User: How can a small helical binder grip a surface where hydrophobic side chains lie among charged and hydroxyl-bearing ones? It has to cover the first kind without leaving the others short of partners. The target is mitochondrial NifU-like protein 4 from Arabidopsis thaliana.

Target sequence: LNSRTKDSALPSLNSSLLAQKWNFLGGQRRTMFIQTQSTPNPSSLMFYPGKPVMEVGSADFPNVRSALGSPLAKSIYSIDGVVRVFFGSDFVTVTKSDDVSWDILKPEIFAAVMDFYSSGQPLFLDSQAAAAKDTAISEDDSETVAMIKELLETRIRPAVQDDGGDIEYCGFDPESGIVKLRMQGACSGCPSSSVTLKSGIENMLMHYVSEVKGVEQEFDGEDEEGTLSGEMRVE

Starting minibinder: SELEAMLRNEYRGFRRFLLKLFLPPIRELRAEGDTPANRREIAEFRDMFDNNMENFGRIMLEELEAARQ

Predicted complex (target, then binder):
Amino acid sequence: LNSRTKDSALPSLNSSLLAQKWNFLGGQRRTMFIQTQSTPNPSSLMFYPGKPVMEVGSADFPNVRSALGSPLAKSIYSIDGVVRVFFGSDFVTVTKSDDVSWDILKPEIFAAVMDFYSSGQPLFLDSQAAAAKDTAISEDDSETVAMIKELLETRIRPAVQDDGGDIEYCGFDPESGIVKLRMQGACSGCPSSSVTLKSGIENMLMHYVSEVKGVEQEFDGEDEEGTLSGEMRVE
Amino acid sequence: SELEAMLRNEYRGFRRFLLKLFLPPIRELRAEGDTPANRREIAEFRDMFDNNMENFGRIMLEELEAARQ
Repeated sequence: LNSRTKDSALPSLNSSLLAQKWNFLGGQRRTMFIQTQSTPNPSSLMFYPGKPVMEVGSADFPNVRSALGSPLAKSIYSIDGVVRVFFGSDFVTVTKSDDVSWDILKPEIFAAVMDFYSSGQPLFLDSQAAAAKDTAISEDDSETVAMIKELLETRIRPAVQDDGGDIEYCGFDPESGIVKLRMQGACSGCPSSSVTLKSGIENMLMHYVSEVKGVEQEFDGEDEEGTLSGEMRVE
Repeated sequence: SELEAMLRNEYRGFRRFLLKLFLPPIRELRAEGDTPANRREIAEFRDMFDNNMENFGRIMLEELEAARQ
């Protein structure tokens, strides 16, 4: 054991060098405690780094290709068994494949998150790639659409985000009365939960907005149809 | 049984989600006062909650029965 020569005997140490040494010895790890939280989808788990993640909105990474623009998402996807990554305001939701346990994945995800925040890398490599346009209020929105967007933001999104996911407003058809939504994060991969979450959201919207007759789920890319809840149309 | 445990976790998570949706309006109505109109609207939210939980229970039973085959 020659730790005496490397750890304790540097007379040139100053506050800047001590901070670097502390980081190498995991001192910042003691101050950064990542908490986890269950979701209704047992294949998904929320990770709270104790620091902000998204400044505005959320980001959903349904596949590895979508994650290439984010150093954090890319590093999490490099872990075998990760099938989806989602960024909320102060949490990251990771969805795993069914054949891997959380006991194996958690330490690797903790390391990836801690390494990201220690690295100082930006969350997105291309600042233009983070443009969020989901429920932004447009001056062209009808009164009905504005009411729908307000309910989504004030009543529905907080409940969905507490479960490790988000929703994206995709549109409203005034002739049919149907609101189209896309489920993101933990909510997108669980067929039973997707159907019943849609029903709860539908009840809220129809209660407050008489023009709403229902909600339909819009799905992202269908490379993994068995993983997504049922197709709204022909398969 | 792994399926049963998964569905039980989904049930608890779904129940929690519905409470997050429906309890705030109920609490707001109670805070406004105990009027017949407010009681009626509270009952509507309770009915929404109950109907969703019954429907989820039905879906769970169907999934369990399908997996048994």

Model: The starting design uses two helices. On the first, Phe14, Phe17, Leu21 and Phe22 cover a patch that includes target Ala159, Leu197 and Met204, while Arg16, Lys20 and Glu28 form salt bridges. The second runs along the target helix from Ser192 to Tyr208. All structures and binding outcomes here are computed, and none is measured. Each mutant is compared with the incumbent, the best design so far.

User: What do Asn9→Glu, Phe56→His and Ala66→Glu do to the binder?

Model: Predicted affinity is about unchanged, so the start remains the incumbent. Glu9 hydrogen-bonds to target Ser38, whereas Asn9 only brushes that loop. His56 gives up the phenyl ring's contact with target Ser192 but adds a hydrogen bond to Thr196. Position 66 stays off the interface.

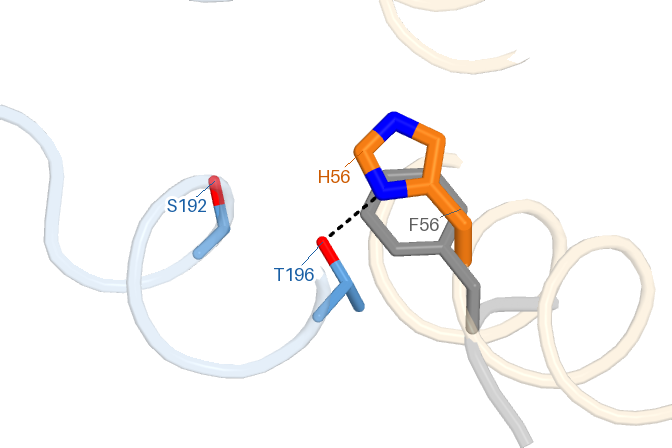
Phe56→His beside target Ser192 and Thr196, with the old side chain gray, the new one orange and target residues blue. Throughout, dashed lines are the polar contacts of just the one model drawn; some don't hold up in repeat predictions, and the text doesn't count them.

User: And Phe22→Asp, Glu44→Ser and Asn52→Tyr?

Model: This mutant is predicted to bind far more weakly. In the incumbent, Phe22 lies against target Asn203 and Met204, Asn52 hydrogen-bonds to Ser199 and Asn203, and Glu44 grazes His207. A carboxylate on the hydrophobic patch could be costly, but the mutant cannot be placed reliably, so its contacts are unknown.

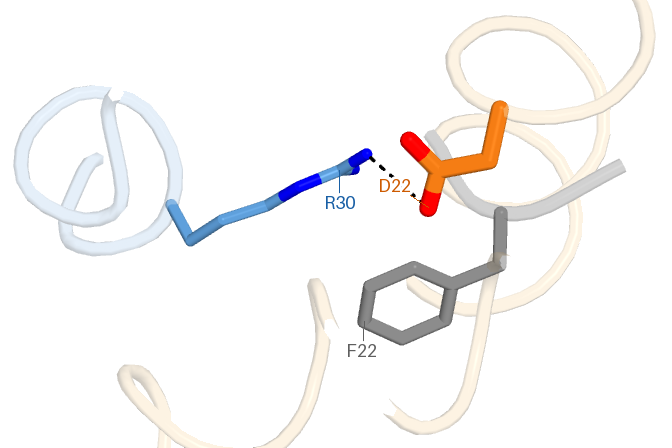
Phe22→Asp near target Arg30, with the old binder laid onto the new pose.

User: What about Phe14→Gln with Phe45→Tyr?

Model: Predicted affinity falls steeply. Gln14 hydrogen-bonds to target Ser193 but lacks the ring's contact with Leu197. Tyr45 stays against target His207 and Tyr208 and hydrogen-bonds to both. The new bonds may not repay the cost of taking polar groups out of water, though either substitution could be responsible.

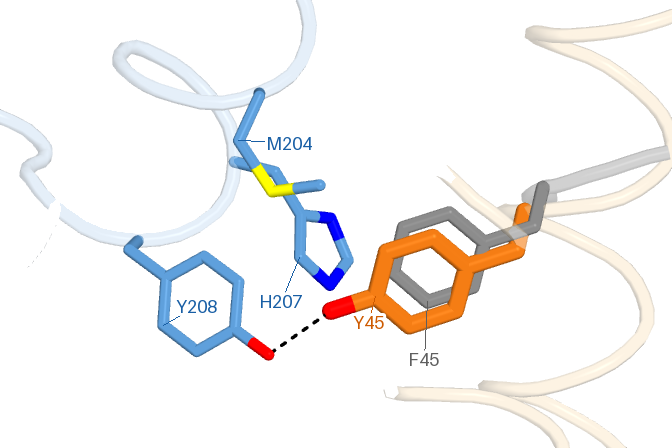
Phe45→Tyr with target Met204, His207 and Tyr208.

User: How do Leu21→Tyr and Pro25→Val fare?

Model: The predicted effect is strongly negative. Binder Leu21 nestles among target Ile156, Ala159, Gly200 and Met204, while Pro25 makes only glancing contact. Tyrosine may be too large for the leucine's place, but there is no dependable model of this complex to check that against.

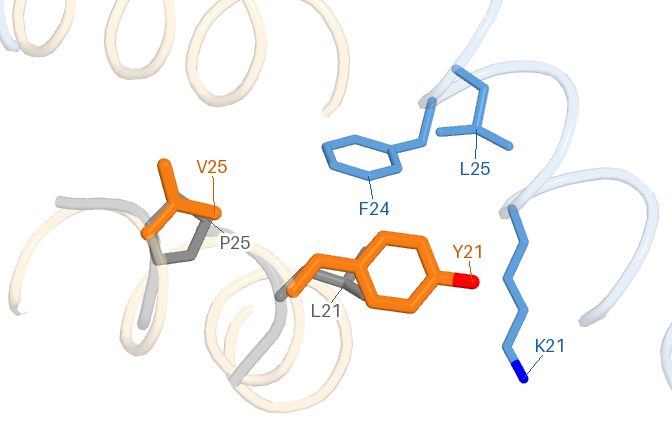
Leu21→Tyr and Pro25→Val near target Lys21, Phe24 and Leu25, with the old binder superposed on the new pose.

User: What does Arg16→His do alone?

Model: It is predicted to be harmless, with no gain, so Arg16 stays. The arginine's salt bridge to target Asp163 disappears, and histidine hardly reaches Asp162 or Asp163. That bridge seems dispensable, perhaps because binder Lys20 serves the same acidic pair.

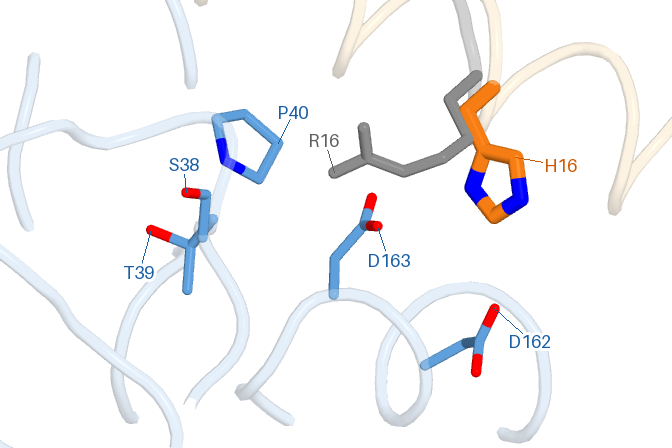
Arg16→His with target Ser38, Thr39, Pro40, Asp162 and Asp163.

User: And Glu10→Asp?

Model: The mutant is expected to be a much weaker binder. Glu10, on the first helix, hydrogen-bonds to target Ser192, and with aspartate the binding arrangement becomes uncertain. The charge is the same but the side chain is one carbon shorter, which suggests that reach matters here.

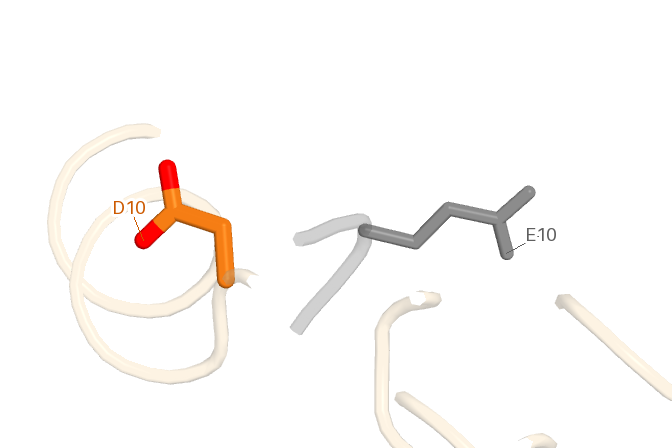
Leaving no target residue close enough to draw, the new pose for Glu10→Asp is shown with the old binder overlaid.

User: What happens with Leu7→Asn and Phe22→Leu?

Model: Predicted affinity falls. Position 7 has no stable contact either way, but Leu22 loses the ring's hold on target Asn203 and Met204, and binder Asn52 loses its hydrogen bond to Asn203. Hydrophobicity alone seems insufficient at position 22, although Asn7 could also unsettle the helix.

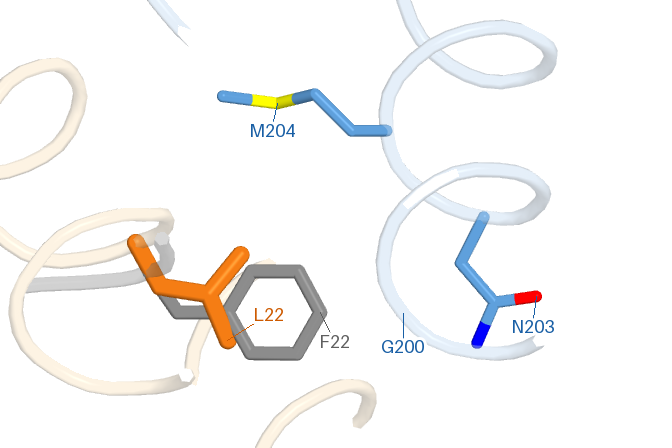
Phe22→Leu with target Gly200, Asn203 and Met204.

User: How about Met48→Gln?

Model: It is predicted to be harmful. Met48, on the second helix, rests against target Asn203 and His207, while glutamine keeps only Asn203. The two are similar in length, so the polar amide is probably a poorer cover for the histidine ring than the thioether.

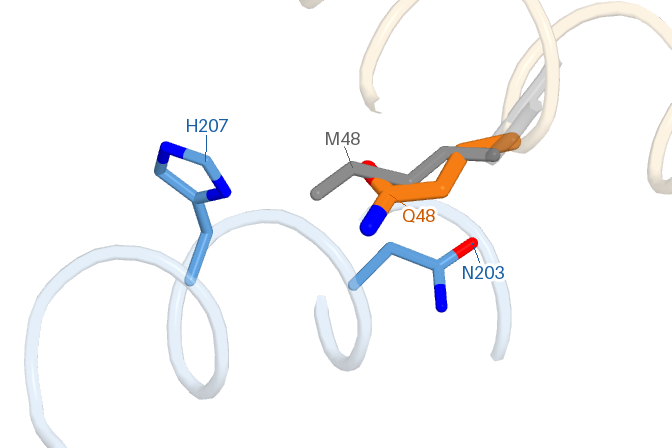
Met48→Gln beside target Asn203 and His207.

User: And Gly13→Gln with Phe45→Leu?

Model: The pair is predicted to bind much more weakly. Leu45 only skims target His207 and Tyr208, where phenylalanine packs against both rings. Gln13 makes no lasting contact, whereas glycine lies just within reach of target Pro40 and Asp163. Lost aromatic packing is a plausible cause, but it is not isolated.

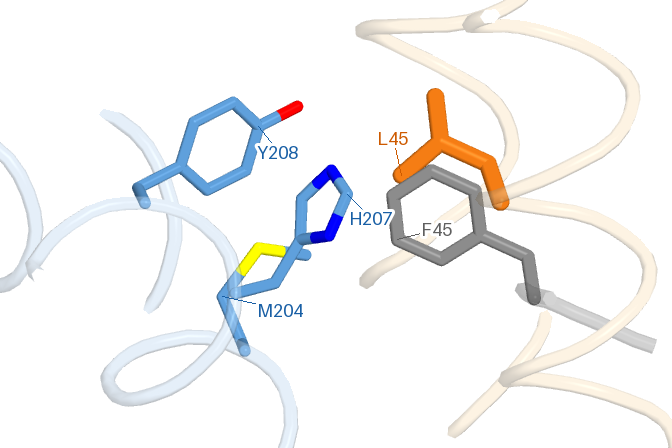
Phe45→Leu with target Met204, His207 and Tyr208.

User: What of Pro25→Trp, Glu41→Asn and Phe45→Thr?

Model: Their predicted effect is heavily negative, and the start is still the incumbent. The mutant has no trustworthy pose. It replaces Glu41, which hydrogen-bonds to target His207, and Phe45, which lies against that same residue, while adding bulk at position 25. Any of these could contribute.

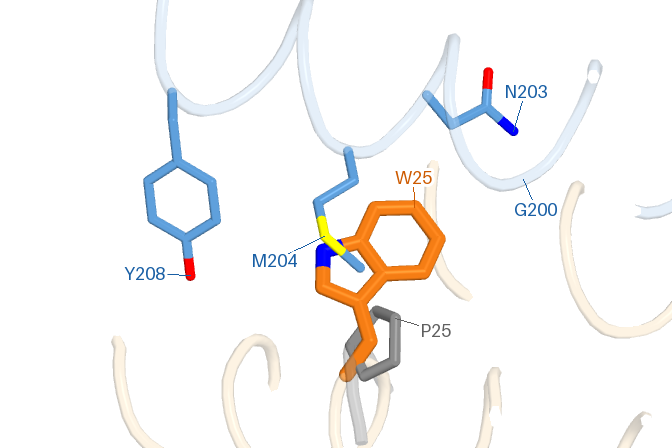
Pro25→Trp near target Gly200, Asn203, Met204 and Tyr208, with the old binder laid onto the new pose.

User: What do Phe14→Val and Phe56→His give?

Model: Predicted affinity rises slightly, and this mutant becomes the incumbent. Val14 touches target Ser193 and Thr196 instead of Thr196 and Leu197. His56 keeps the packing against target Ser192 and Thr196 and adds a hydrogen bond to the latter. Binder Glu10 also gains a hydrogen bond to the backbone of target Ser193. Smaller side chains may let this hydroxyl-rich stretch sit closer, though neither substitution can take sole credit.

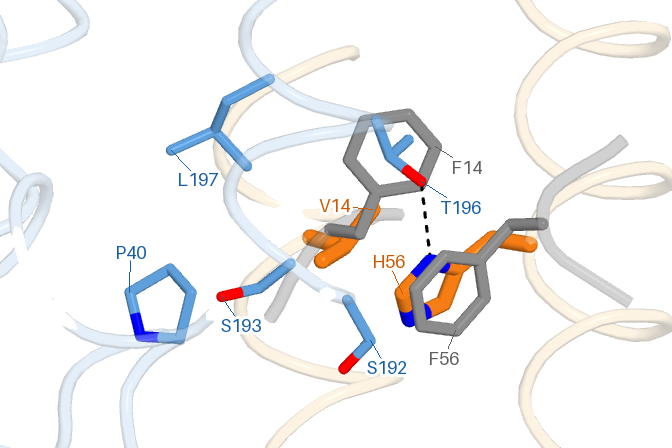
Phe14→Val and Phe56→His with target Pro40, Ser192, Ser193, Thr196 and Leu197.

User: From there, what about Pro24→Gly, Arg27→Glu and His56→Phe?

Model: The predicted effect is neutral, so none is kept. Phe56 still touches target Thr196 but cannot hydrogen-bond to it. Position 24 remains at the fringe of target Arg155, and position 27 stays out of contact. The histidine's hydrogen bond thus looks modest in value.

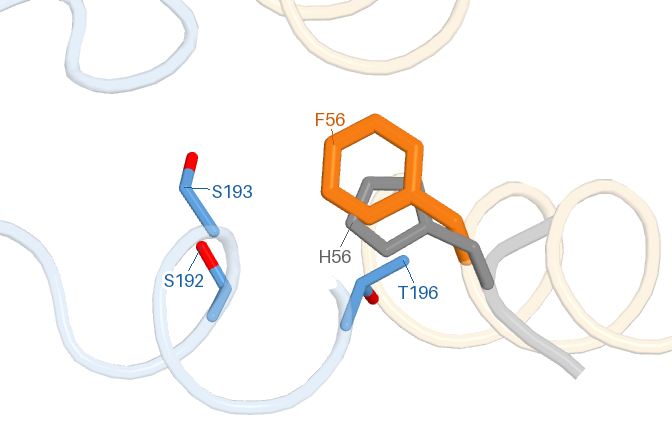
His56→Phe beside target Ser192, Ser193 and Thr196.

User: And Lys20→Arg with Leu23→Met?

Model: Predicted affinity holds level, and the incumbent stands. Arg20 keeps the lysine's contacts with target Ala159 and Asp162, adding a hydrogen bond to the Asp162 backbone and a salt bridge to Asp163. Position 23 has no steady partner. Binder Glu10 loses its bond to the target Ser193 backbone, which may offset the gains.

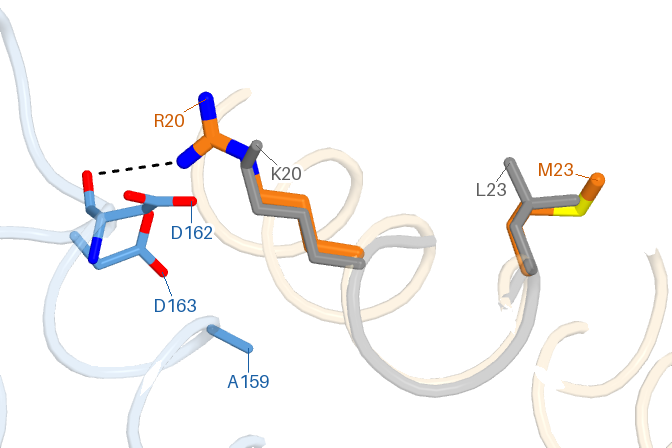
Lys20→Arg and Leu23→Met with target Ala159, Asp162 and Asp163.

User: What does Asn9→Glu do by itself?

Model: The mutant is predicted to bind more tightly and takes over as incumbent. The contacts do not explain this: Asn9 hydrogen-bonds to target Ser38, while Glu9 merely brushes Ser38 and Pro42. The same substitution shows no net benefit in the earlier combination, so its value may depend on the surrounding sequence.

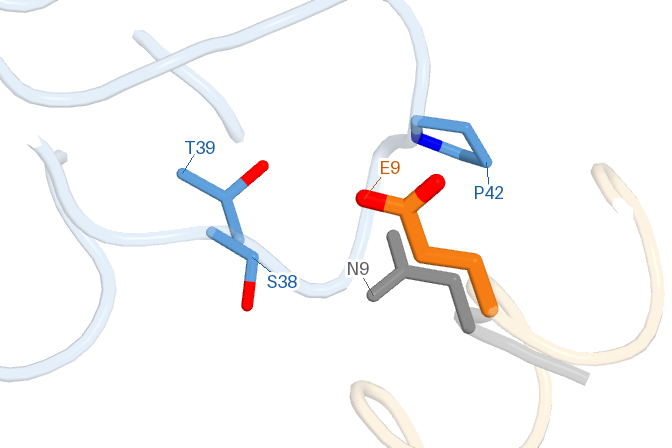
Asn9→Glu near target Ser38, Thr39 and Pro42.

User: How do Lys20→Arg, Ile59→Met and Met60→Leu fare?

Model: Together they are predicted to be slightly helpful, and all are carried forward. Arg20 bridges both target Asp162 and Asp163 and bonds to the Asp162 backbone, where this incumbent's lysine bridges only Asp163. Met59 extends the isoleucine's contact with target Ser192 to Val195, and Leu60 just reaches Ser192, although binder Glu63 loses its hydrogen bond there. Since Arg20 with Met23 is neutral, the added packing may matter, but that is an inference.

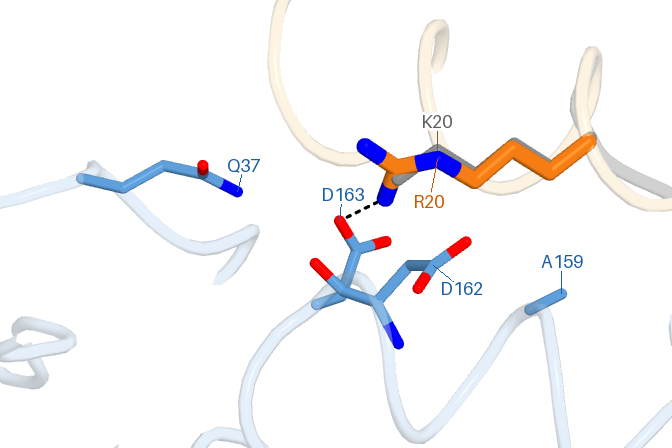
Lys20→Arg with target Gln37, Ala159, Asp162 and Asp163.

User: What about Asn52→Leu?

Model: Expected binding is much the same, so Asn52 stays. Leucine exchanges hydrogen bonds to target Ser199 and Asn203 for packing against Ser199. Those bonds may be worth little more than the ones asparagine would make with water.

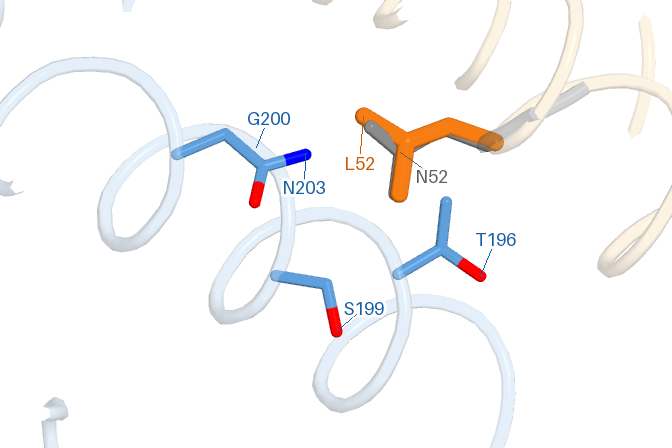
Asn52→Leu with target Thr196, Ser199, Gly200 and Asn203.

User: And Arg20→Lys, Glu28→Asp and His56→Phe?

Model: This mutant is expected to be a weaker binder and is set aside. Lys20 and Asp28 preserve the salt bridges, to target Asp162 and Asp163 and to Arg155 respectively. However, the hydrogen bonds to the target's Asp162 backbone and Thr196 vanish. Binder Glu10 also trades its bonds to target Ser192 and the Ser193 backbone for one to the Ser193 side chain. Several small losses may add up.

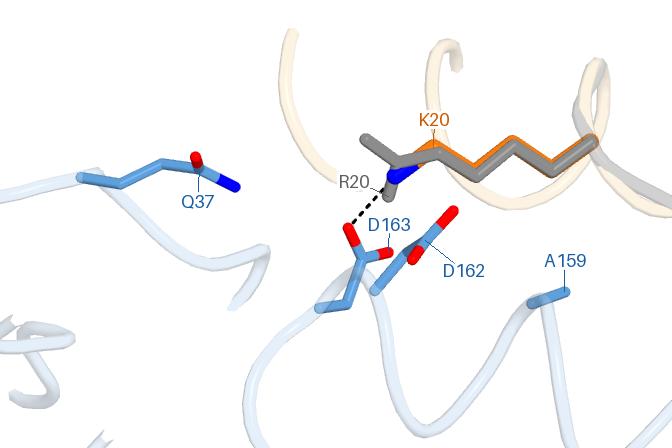
Arg20→Lys with target Gln37, Ala159, Asp162 and Asp163.

User: Which design is best overall?

Model: The incumbent carrying Asn9→Glu, Phe14→Val, Lys20→Arg, Phe56→His, Ile59→Met and Met60→Leu. It is predicted to bind far more tightly than the start, and its interface is modelled with confidence.

Final sequence: SELEAMLREEYRGVRRFLLRLFLPPIRELRAEGDTPANRREIAEFRDMFDNNMENHGRMLLEELEAARQ

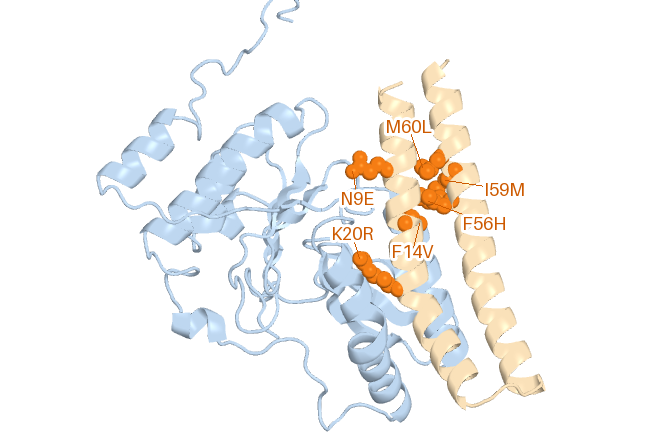
The whole final complex, with the target pale blue, the binder pale orange and side chains that differ from the start as orange spheres.

User: So what does this target want from a binder?

Model: The predictions favor a hydrophobic centre, with binder Phe17, Leu21 and Phe22 over target Ala159, Ile201 and Met204, although Phe17 is never varied. Beside it, they favor binder Phe45 against target His207 and Tyr208, with nonpolar Met48 also covering His207.

Around target Ser192 to Thr196, they favor a full-length glutamate at binder position 10 and, more tentatively, small Val14, hydrogen-bonding His56 and flexible Met59. Binder Arg20 and Glu28 complement the target's charges, and Glu9 is preferred for reasons the contacts leave open. Positions 16 and 52 tolerate the replacements tried.

The predictions argue against shortening Glu10 or putting an amide at position 48. Every mutant replacing Leu21, Phe22 or Phe45 also loses predicted affinity, though always alongside other substitutions, so those residues are best kept, even when a replacement offers extra hydrogen bonds.